The target is HPr, a phosphocarrier protein from Desulfovibrionales. The site poses a problem of mixed chemistry: its largely helical surface sets greasy valine and leucine side chains among charged and polar ones. Burying the first kind sheds water favorably, while burying the second is costly unless the binder supplies new partners.

Target sequence: MTEERAARAPQGTESAEGDQEYTADLALRVRNELGLHARPAGQLAKEAQKFMAQVWVLVDDRQADAKSVLDILSLAVGQGQRVRLKAHGPDAHDAVDHLSDLFHNLFGEAK

Starting 84-residue minibinder: SAEERRKRAFLAERISDLEELLKDPKHRKYAPDRVDAIRGDAEDLRTGDFSIAESKRILNKLFLKWHNIVLAVEALEAAEAENQ

Co-folded model of the target and the binder:
Amino acid sequence: MTEERAARAPQGTESAEGDQEYTADLALRVRNELGLHARPAGQLAKEAQKFMAQVWVLVDDRQADAKSVLDILSLAVGQGQRVRLKAHGPDAHDAVDHLSDLFHNLFGEAK
Amino acid sequence: SAEERRKRAFLAERISDLEELLKDPKHRKYAPDRVDAIRGDAEDLRTGDFSIAESKRILNKLFLKWHNIVLAVEALEAAEAENQ
Repeated sequence: MTEERAARAPQGTESAEGDQEYTADLALRVRNELGLHARPAGQLAKEAQKFMAQVWVLVDDRQADAKSVLDILSLAVGQGQRVRLKAHGPDAHDAVDHLSDLFHNLFGEAK
Repeated sequence: SAEERRKRAFLAERISDLEELLKDPKHRKYAPDRVDAIRGDAEDLRTGDFSIAESKRILNKLFLKWHNIVLAVEALEAAEAENQ
């Protein structure tokens, strides 16, 4: 029996009234010279944990929990690769907006 | 099972990655006790009888502890460069 506790990115269904949950989705490119190595993965996970929403990073057919350093590292994202940042929850839009700034600013790396 | 072996091999590789990252002399100079504590916990994961789920939770926390050291060292280096 496959593990059912694993989080998956939303299938496009949004929460009904009363919960005010949203789904946000944004395509991004990793510009860091070393890709999403341990340092930017740590920064992404730390910042993602500030949000109530579930957050995922998707590459091709694979997904990672953006709040988990190990999951992010498992994607082995290199320089120039395209990813999608998805969030689902009450602050999903804020999460995607804030976290996408990290990609834009190279996670605080010079290159 | 083959799936469990793959998951444990992945965890072992990530433990080795963390152990290598902990060798950075700047981080060891800044916080020797914190580096040693993370290294000890990583060794316990390698040799202990943790479940896969528990190993993942602990190892994620260790990477975040290491990341905090990285950020602290970078902040100190930035502050010293500004004063020079």

The structures and binding effects described here are computer predictions, plausible but not measured. Each round tests substitutions in the binder against the reference, the best design so far.

## Round 1: Positions 10 and 64

What does F10L/L64E do to the starting design?

Result: The variant is predicted to bind far more weakly, with no reliable placement on the target. In the reference, binder Phe10 in helix 1 rests against target Leu70 and Ser74, and binder Leu64 in helix 4 covers target Val69. A smaller side chain at the first site or a charge at the second could be responsible.

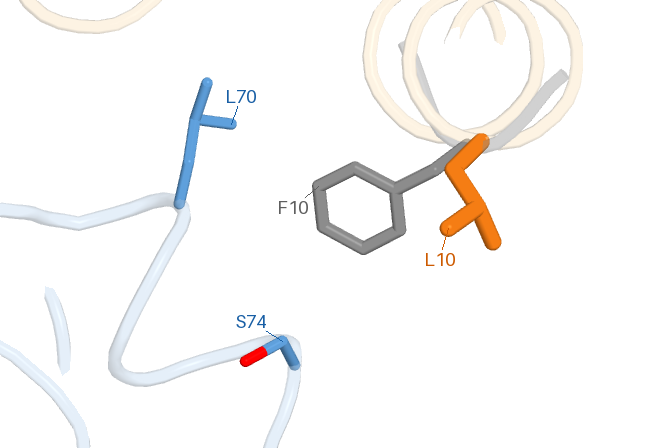
F10L overlaid on the earlier pose near target Leu70 and Ser74, with the old side chain gray, the new one orange and target residues blue. Only one of the repeated predictions is pictured each time, with dashes for its possible hydrogen bonds; a bond that most other predictions lack is treated as absent in the text.

## Round 2: Position 64

How does a small polar residue fare here, in L64S?

Result: It underperforms badly in silico, and its pose is uncertain. Serine probably lacks the nonpolar bulk with which leucine shields target Val69.

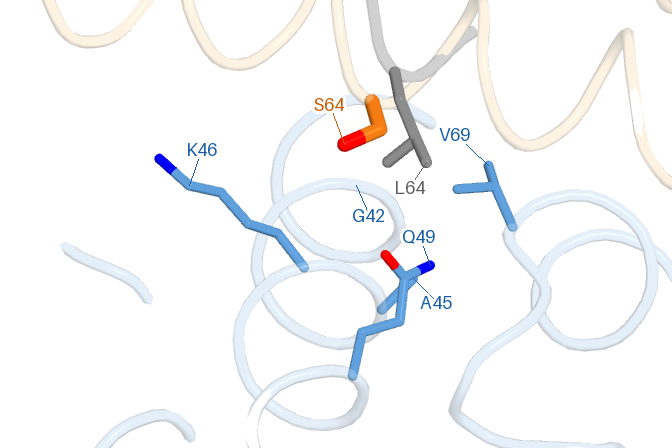
L64S with target Lys46, Gln49 and Val69.

## Round 3: Position 60

What happens when N60L makes a polar side chain greasy?

Result: Predicted binding is much weaker, with no dependable pose. Binder Asn60, in helix 4, hydrogen-bonds to target Ser68 and the backbone of Val69 and Leu70. Leucine is similar in size but would leave those groups without a side-chain partner.

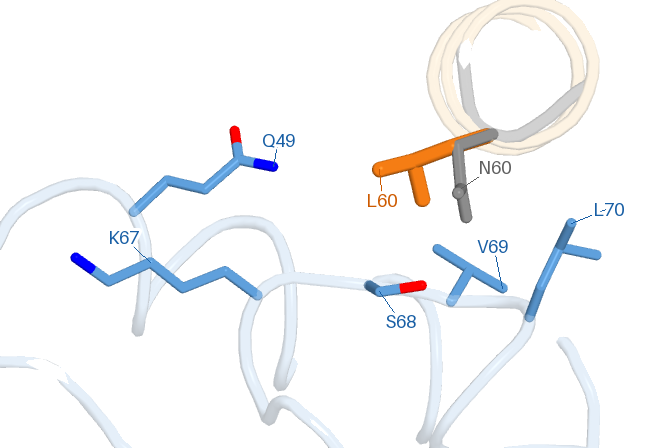
N60L overlaid on the earlier pose near target Ser68, Val69 and Leu70.

## Round 4: Position 71

What follows from L71S, toward the end of helix 4?

Result: The design is predicted to bind far more tightly and becomes the reference. Leucine and serine both only graze target Lys46, so the contacts do not explain the gain. Removing a poorly buried greasy group from a polar neighborhood may help.

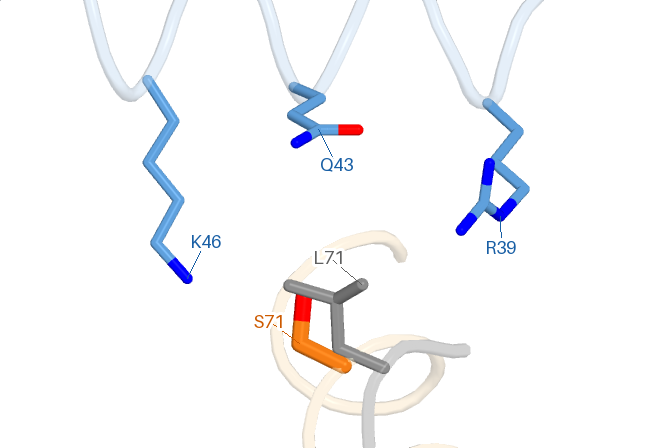
L71S with target Arg39, Gln43 and Lys46.

## Round 5: Position 63

How does helix 4 respond to F63P?

Result: The variant underperforms severely in silico and finds no trustworthy pose. Binder Phe63 lies across target Val69, Leu70 and Leu73. Proline removes that broad cover and also disrupts helical hydrogen bonding, so either could account for the loss.

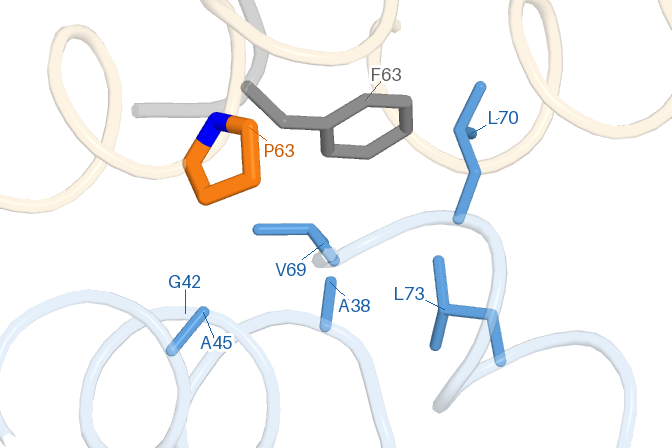
F63P overlaid on the earlier pose near target Val69, Leu70 and Leu73.

## Round 6: Positions 21 and 63

What is the effect of L21A/F63M?

Result: Binding is predicted to be far weaker. Binder Met63 keeps only target Val69, and Ala21 in helix 1 loses leucine's faint touch on target Ala38. Elsewhere, binder Arg14 leaves target Leu73 and binder Trp66 leaves target Ala38 and Arg39, although binder Asn60 regains a bond to target Ser68 that the current reference lacks. The interface seems to loosen, but neither substitution can be singled out.

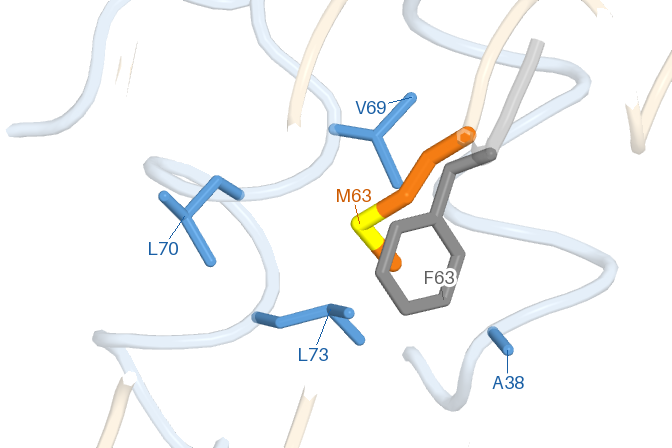
F63M with target Ala38, Val69, Leu70 and Leu73.

## Round 7: Position 21

What does a larger side chain do, in L21Y?

Result: It performs about the same in silico, so leucine stays. Tyrosine sits more fully against target Ala38. Binder Phe10 also gains contact with target Leu70, binder Lys56 pairs with target Asp71, and binder Asn60 bonds to target Ser68. Added contacts need not mean a better prediction.

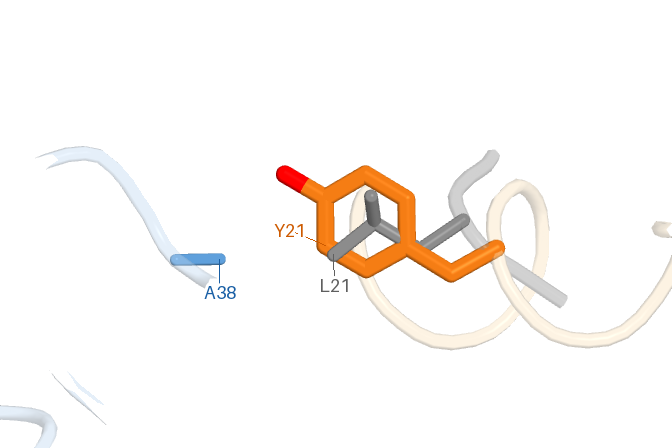
L21Y with target Ala38.

## Round 8: Positions 63 and 70

What if F63L/V70F moves the aromatic ring along helix 4?

Result: This pair is predicted to bind much more weakly. Binder Leu63 holds target Val69 and Leu70 but misses Leu73. Binder Phe70 leans on target Arg39, which valine only brushes, and the Asn60 bond to target Ser68 appears again. Lost cover of Leu73 is a plausible cause, though the new ring may share the blame.

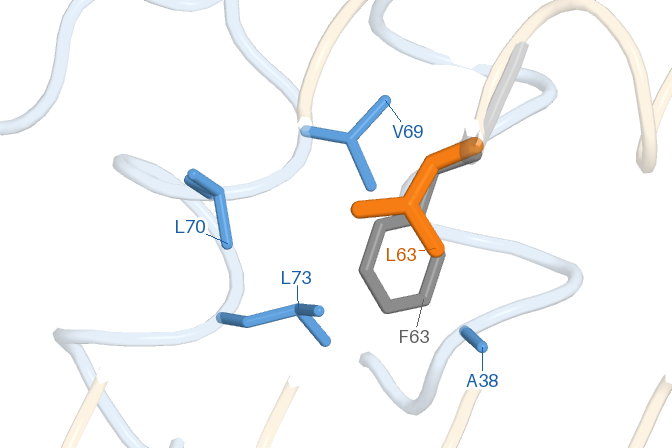
F63L with target Ala38, Val69, Leu70 and Leu73.

## Round 9: Position 60

How does N60D, which exchanges an amide for a carboxylate, compare?

Result: It outperforms the reference in silico and replaces it. Binder Asp60 keeps the backbone bonds to target Val69 and Leu70 and adds one to Ser68. Binder Lys56 gains a salt bridge with target Asp71, and binder Leu64 reaches target Lys46. Because Val69 and Leu70 begin a helix, their free backbone NH groups probably suit a negatively charged acceptor especially well.

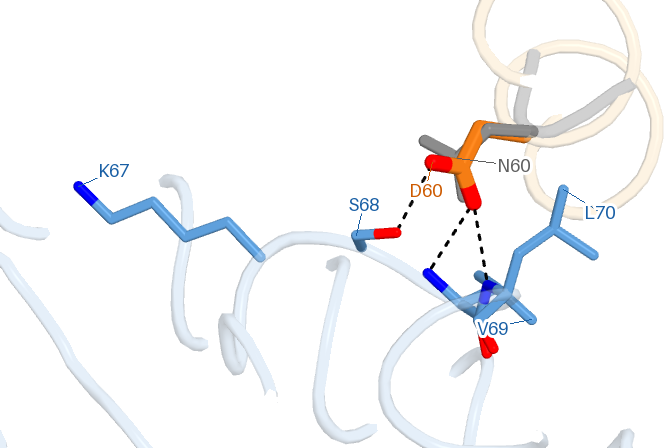
N60D with target Ser68, Val69 and Leu70.

## Round 10: Position 10

What comes of F10G in helix 1?

Result: Much weaker binding is predicted, and the placement becomes unreliable. Binder Phe10 touches target Ser74 in this reference. Glycine removes the ring and favors helices poorly, so it may cost both contact and support for the fold.

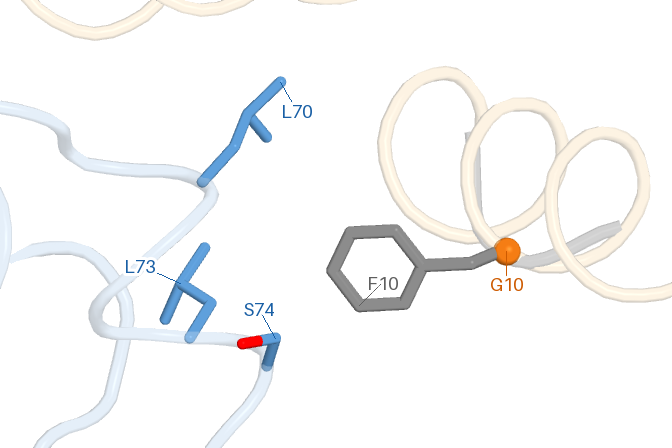
F10G overlaid on the earlier pose near target Leu70, Leu73 and Ser74.

## Round 11: Position 64

How does an aromatic residue fare here, in L64Y?

Result: It underperforms by a wide margin in silico. Tyrosine keeps contact with target Lys46 and hydrogen-bonds to Gln49, but gives up Val69. Together with the serine result, this suggests that a well-fitted nonpolar contact with Val69 matters more than an extra polar bond.

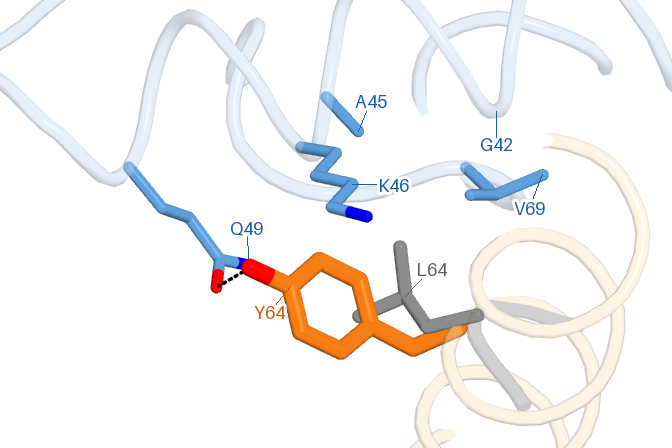
L64Y with target Lys46, Gln49 and Val69.

## Round 12: Position 14

What does R14L do beside the target's leucines?

Result: The variant is predicted to bind more weakly. Binder Arg14, in helix 1, lies against target Leu70 and Leu73, whereas leucine reaches only Leu70. Despite its charged tip, arginine has a long hydrocarbon stem, and that reach is probably useful here.

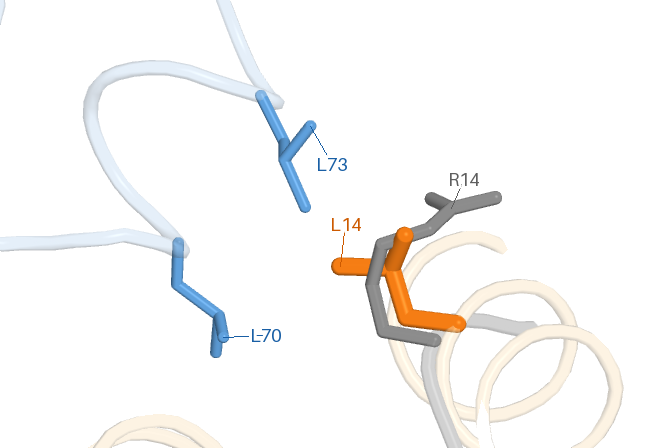
R14L with target Leu70 and Leu73.

## Round 13: Position 60

What happens with D60A?

Result: Predicted binding weakens sharply, and no convincing pose emerges. Alanine cannot reproduce aspartate's bonds to target Ser68 and the Val69 and Leu70 backbone. Like leucine earlier, it points to a need for a hydrogen-bond acceptor.

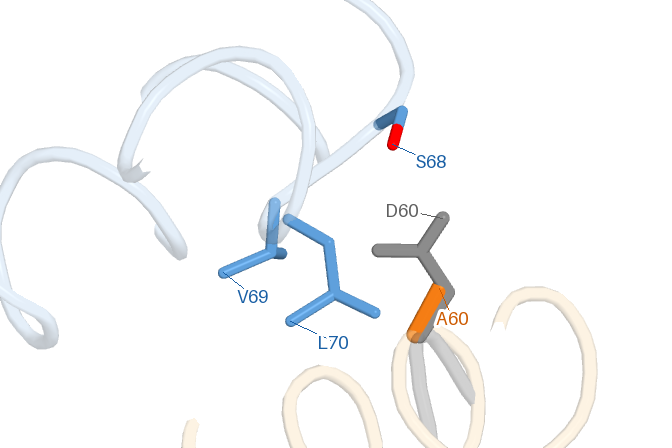
D60A overlaid on the earlier pose near target Ser68, Val69 and Leu70.

## Round 14: Position 56

How does the neutral side chain of K56Q compare?

Result: It falls far behind in silico, with its pose in doubt. Binder Lys56, in helix 4, hydrogen-bonds to target Ser68, lies along Leu70 and forms a salt bridge with Asp71. Glutamine is shorter and uncharged, and may be unable to engage Leu70 and Asp71 together.

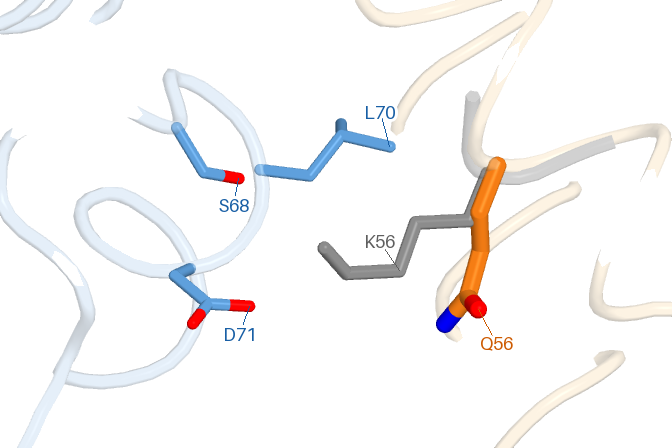
K56Q overlaid on the earlier pose near target Ser68, Leu70 and Asp71.

## Round 15: Positions 66 and 70

What does W66D/V70Q do opposite target Arg39?

Result: The variant is predicted to bind far more weakly and cannot be placed reliably. Binder Trp66 covers target Ala38 and Arg39, while binder Val70 only skims Arg39. Aspartate could in principle pair with arginine, but offers none of tryptophan's broad surface. That loss is the likelier cause, though it is not isolated.

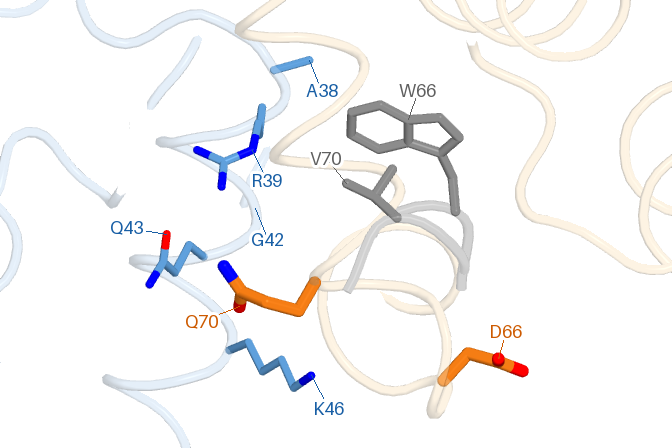
W66D/V70Q overlaid on the earlier pose near target Ala38 and Arg39.

## Round 16: Position 21

What is the effect of L21V?

Result: It underperforms heavily in silico. Valine loses leucine's marginal contact with target Ala38, which seems too little to explain the drop. Since tyrosine is tolerated, a longer side chain may support the binder's own fold, and valine also suits helices less well.

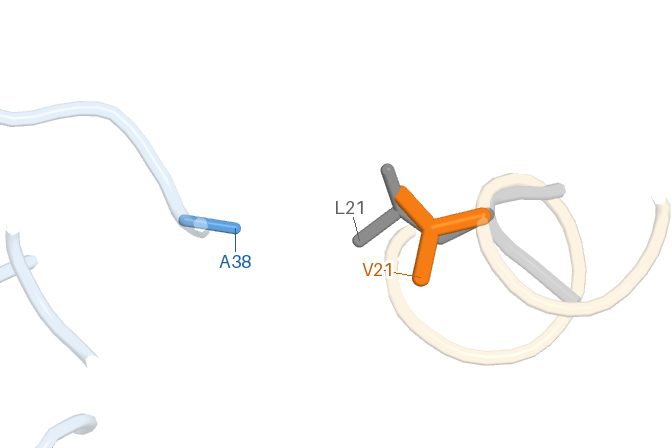
L21V with target Ala38.

## Round 17: Positions 56 and 67

How does the design respond to K56Y/H67Y?

Result: It is predicted to bind more tightly and becomes the reference. Binder Tyr56 gives up the salt bridge and the bond to target Ser68, but keeps Leu70 and hydrogen-bonds to Asp71, including its backbone. A positive charge therefore appears dispensable here. Binder Tyr67 loses histidine's backbone bonds to target Arg39 and Gln43, and lies along Gly42, Gln43 and Lys46. Binder Phe10 also regains target Leu70. The rings may fit these surfaces better, but neither can be credited alone.

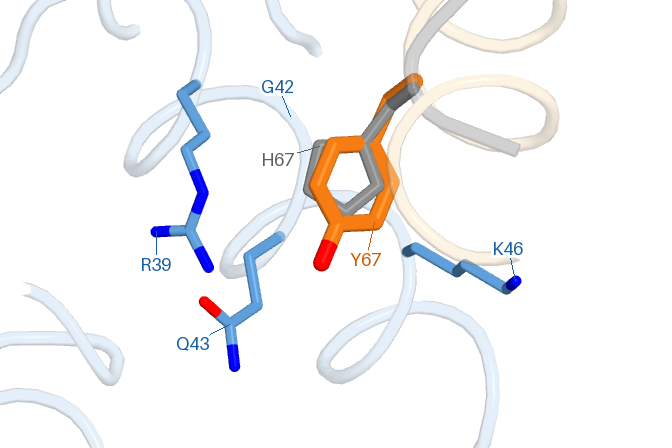
H67Y with target Arg39, Gly42, Gln43 and Lys46.

## What the target wants

The best design carries K56Y/N60D/H67Y/L71S. It has a confidently modelled interface and is predicted to bind far more tightly than the start.

Final sequence: SAEERRKRAFLAERISDLEELLKDPKHRKYAPDRVDAIRGDAEDLRTGDFSIAESYRILDKLFLKWYNIVSAVEALEAAEAENQ

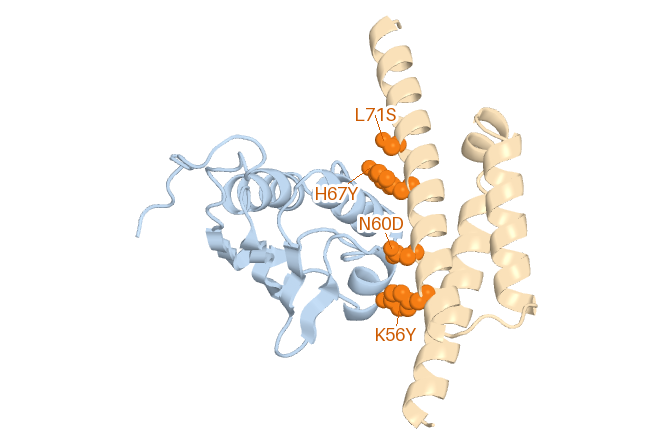
The final complex, with the target pale blue, the binder pale orange and side chains that differ from the start as orange spheres.

The predictions favor broad cover of target Val69, Leu70 and Leu73. Binder Phe63 spans this patch, flanked by Phe10, Leu59, Leu64 and the long stem of Arg14. Next to it, they favor an acceptor at binder position 60, with aspartate the best tried, facing target Ser68 and the start of the following helix. Position 56 appears to need a long side chain that touches target Leu70 and donates a hydrogen bond to Asp71.

Along the target's other helix, the favored design lays Trp66 over Ala38 and Arg39, and Tyr67 over Gly42, Gln43 and Lys46. Binder Glu74 pairs with target Arg39 and binder Asn68 bonds to target Lys46, though neither is tested by substitution. At the margins, the predictions prefer serine to leucine at binder position 71, and leucine or tyrosine to valine at 21.

They disfavor nonpolar residues at binder position 60, serine or tyrosine at 64, glutamine at 56, glycine or proline at the helical contacts tested, and variants that give up the rings at 10, 63 or 66.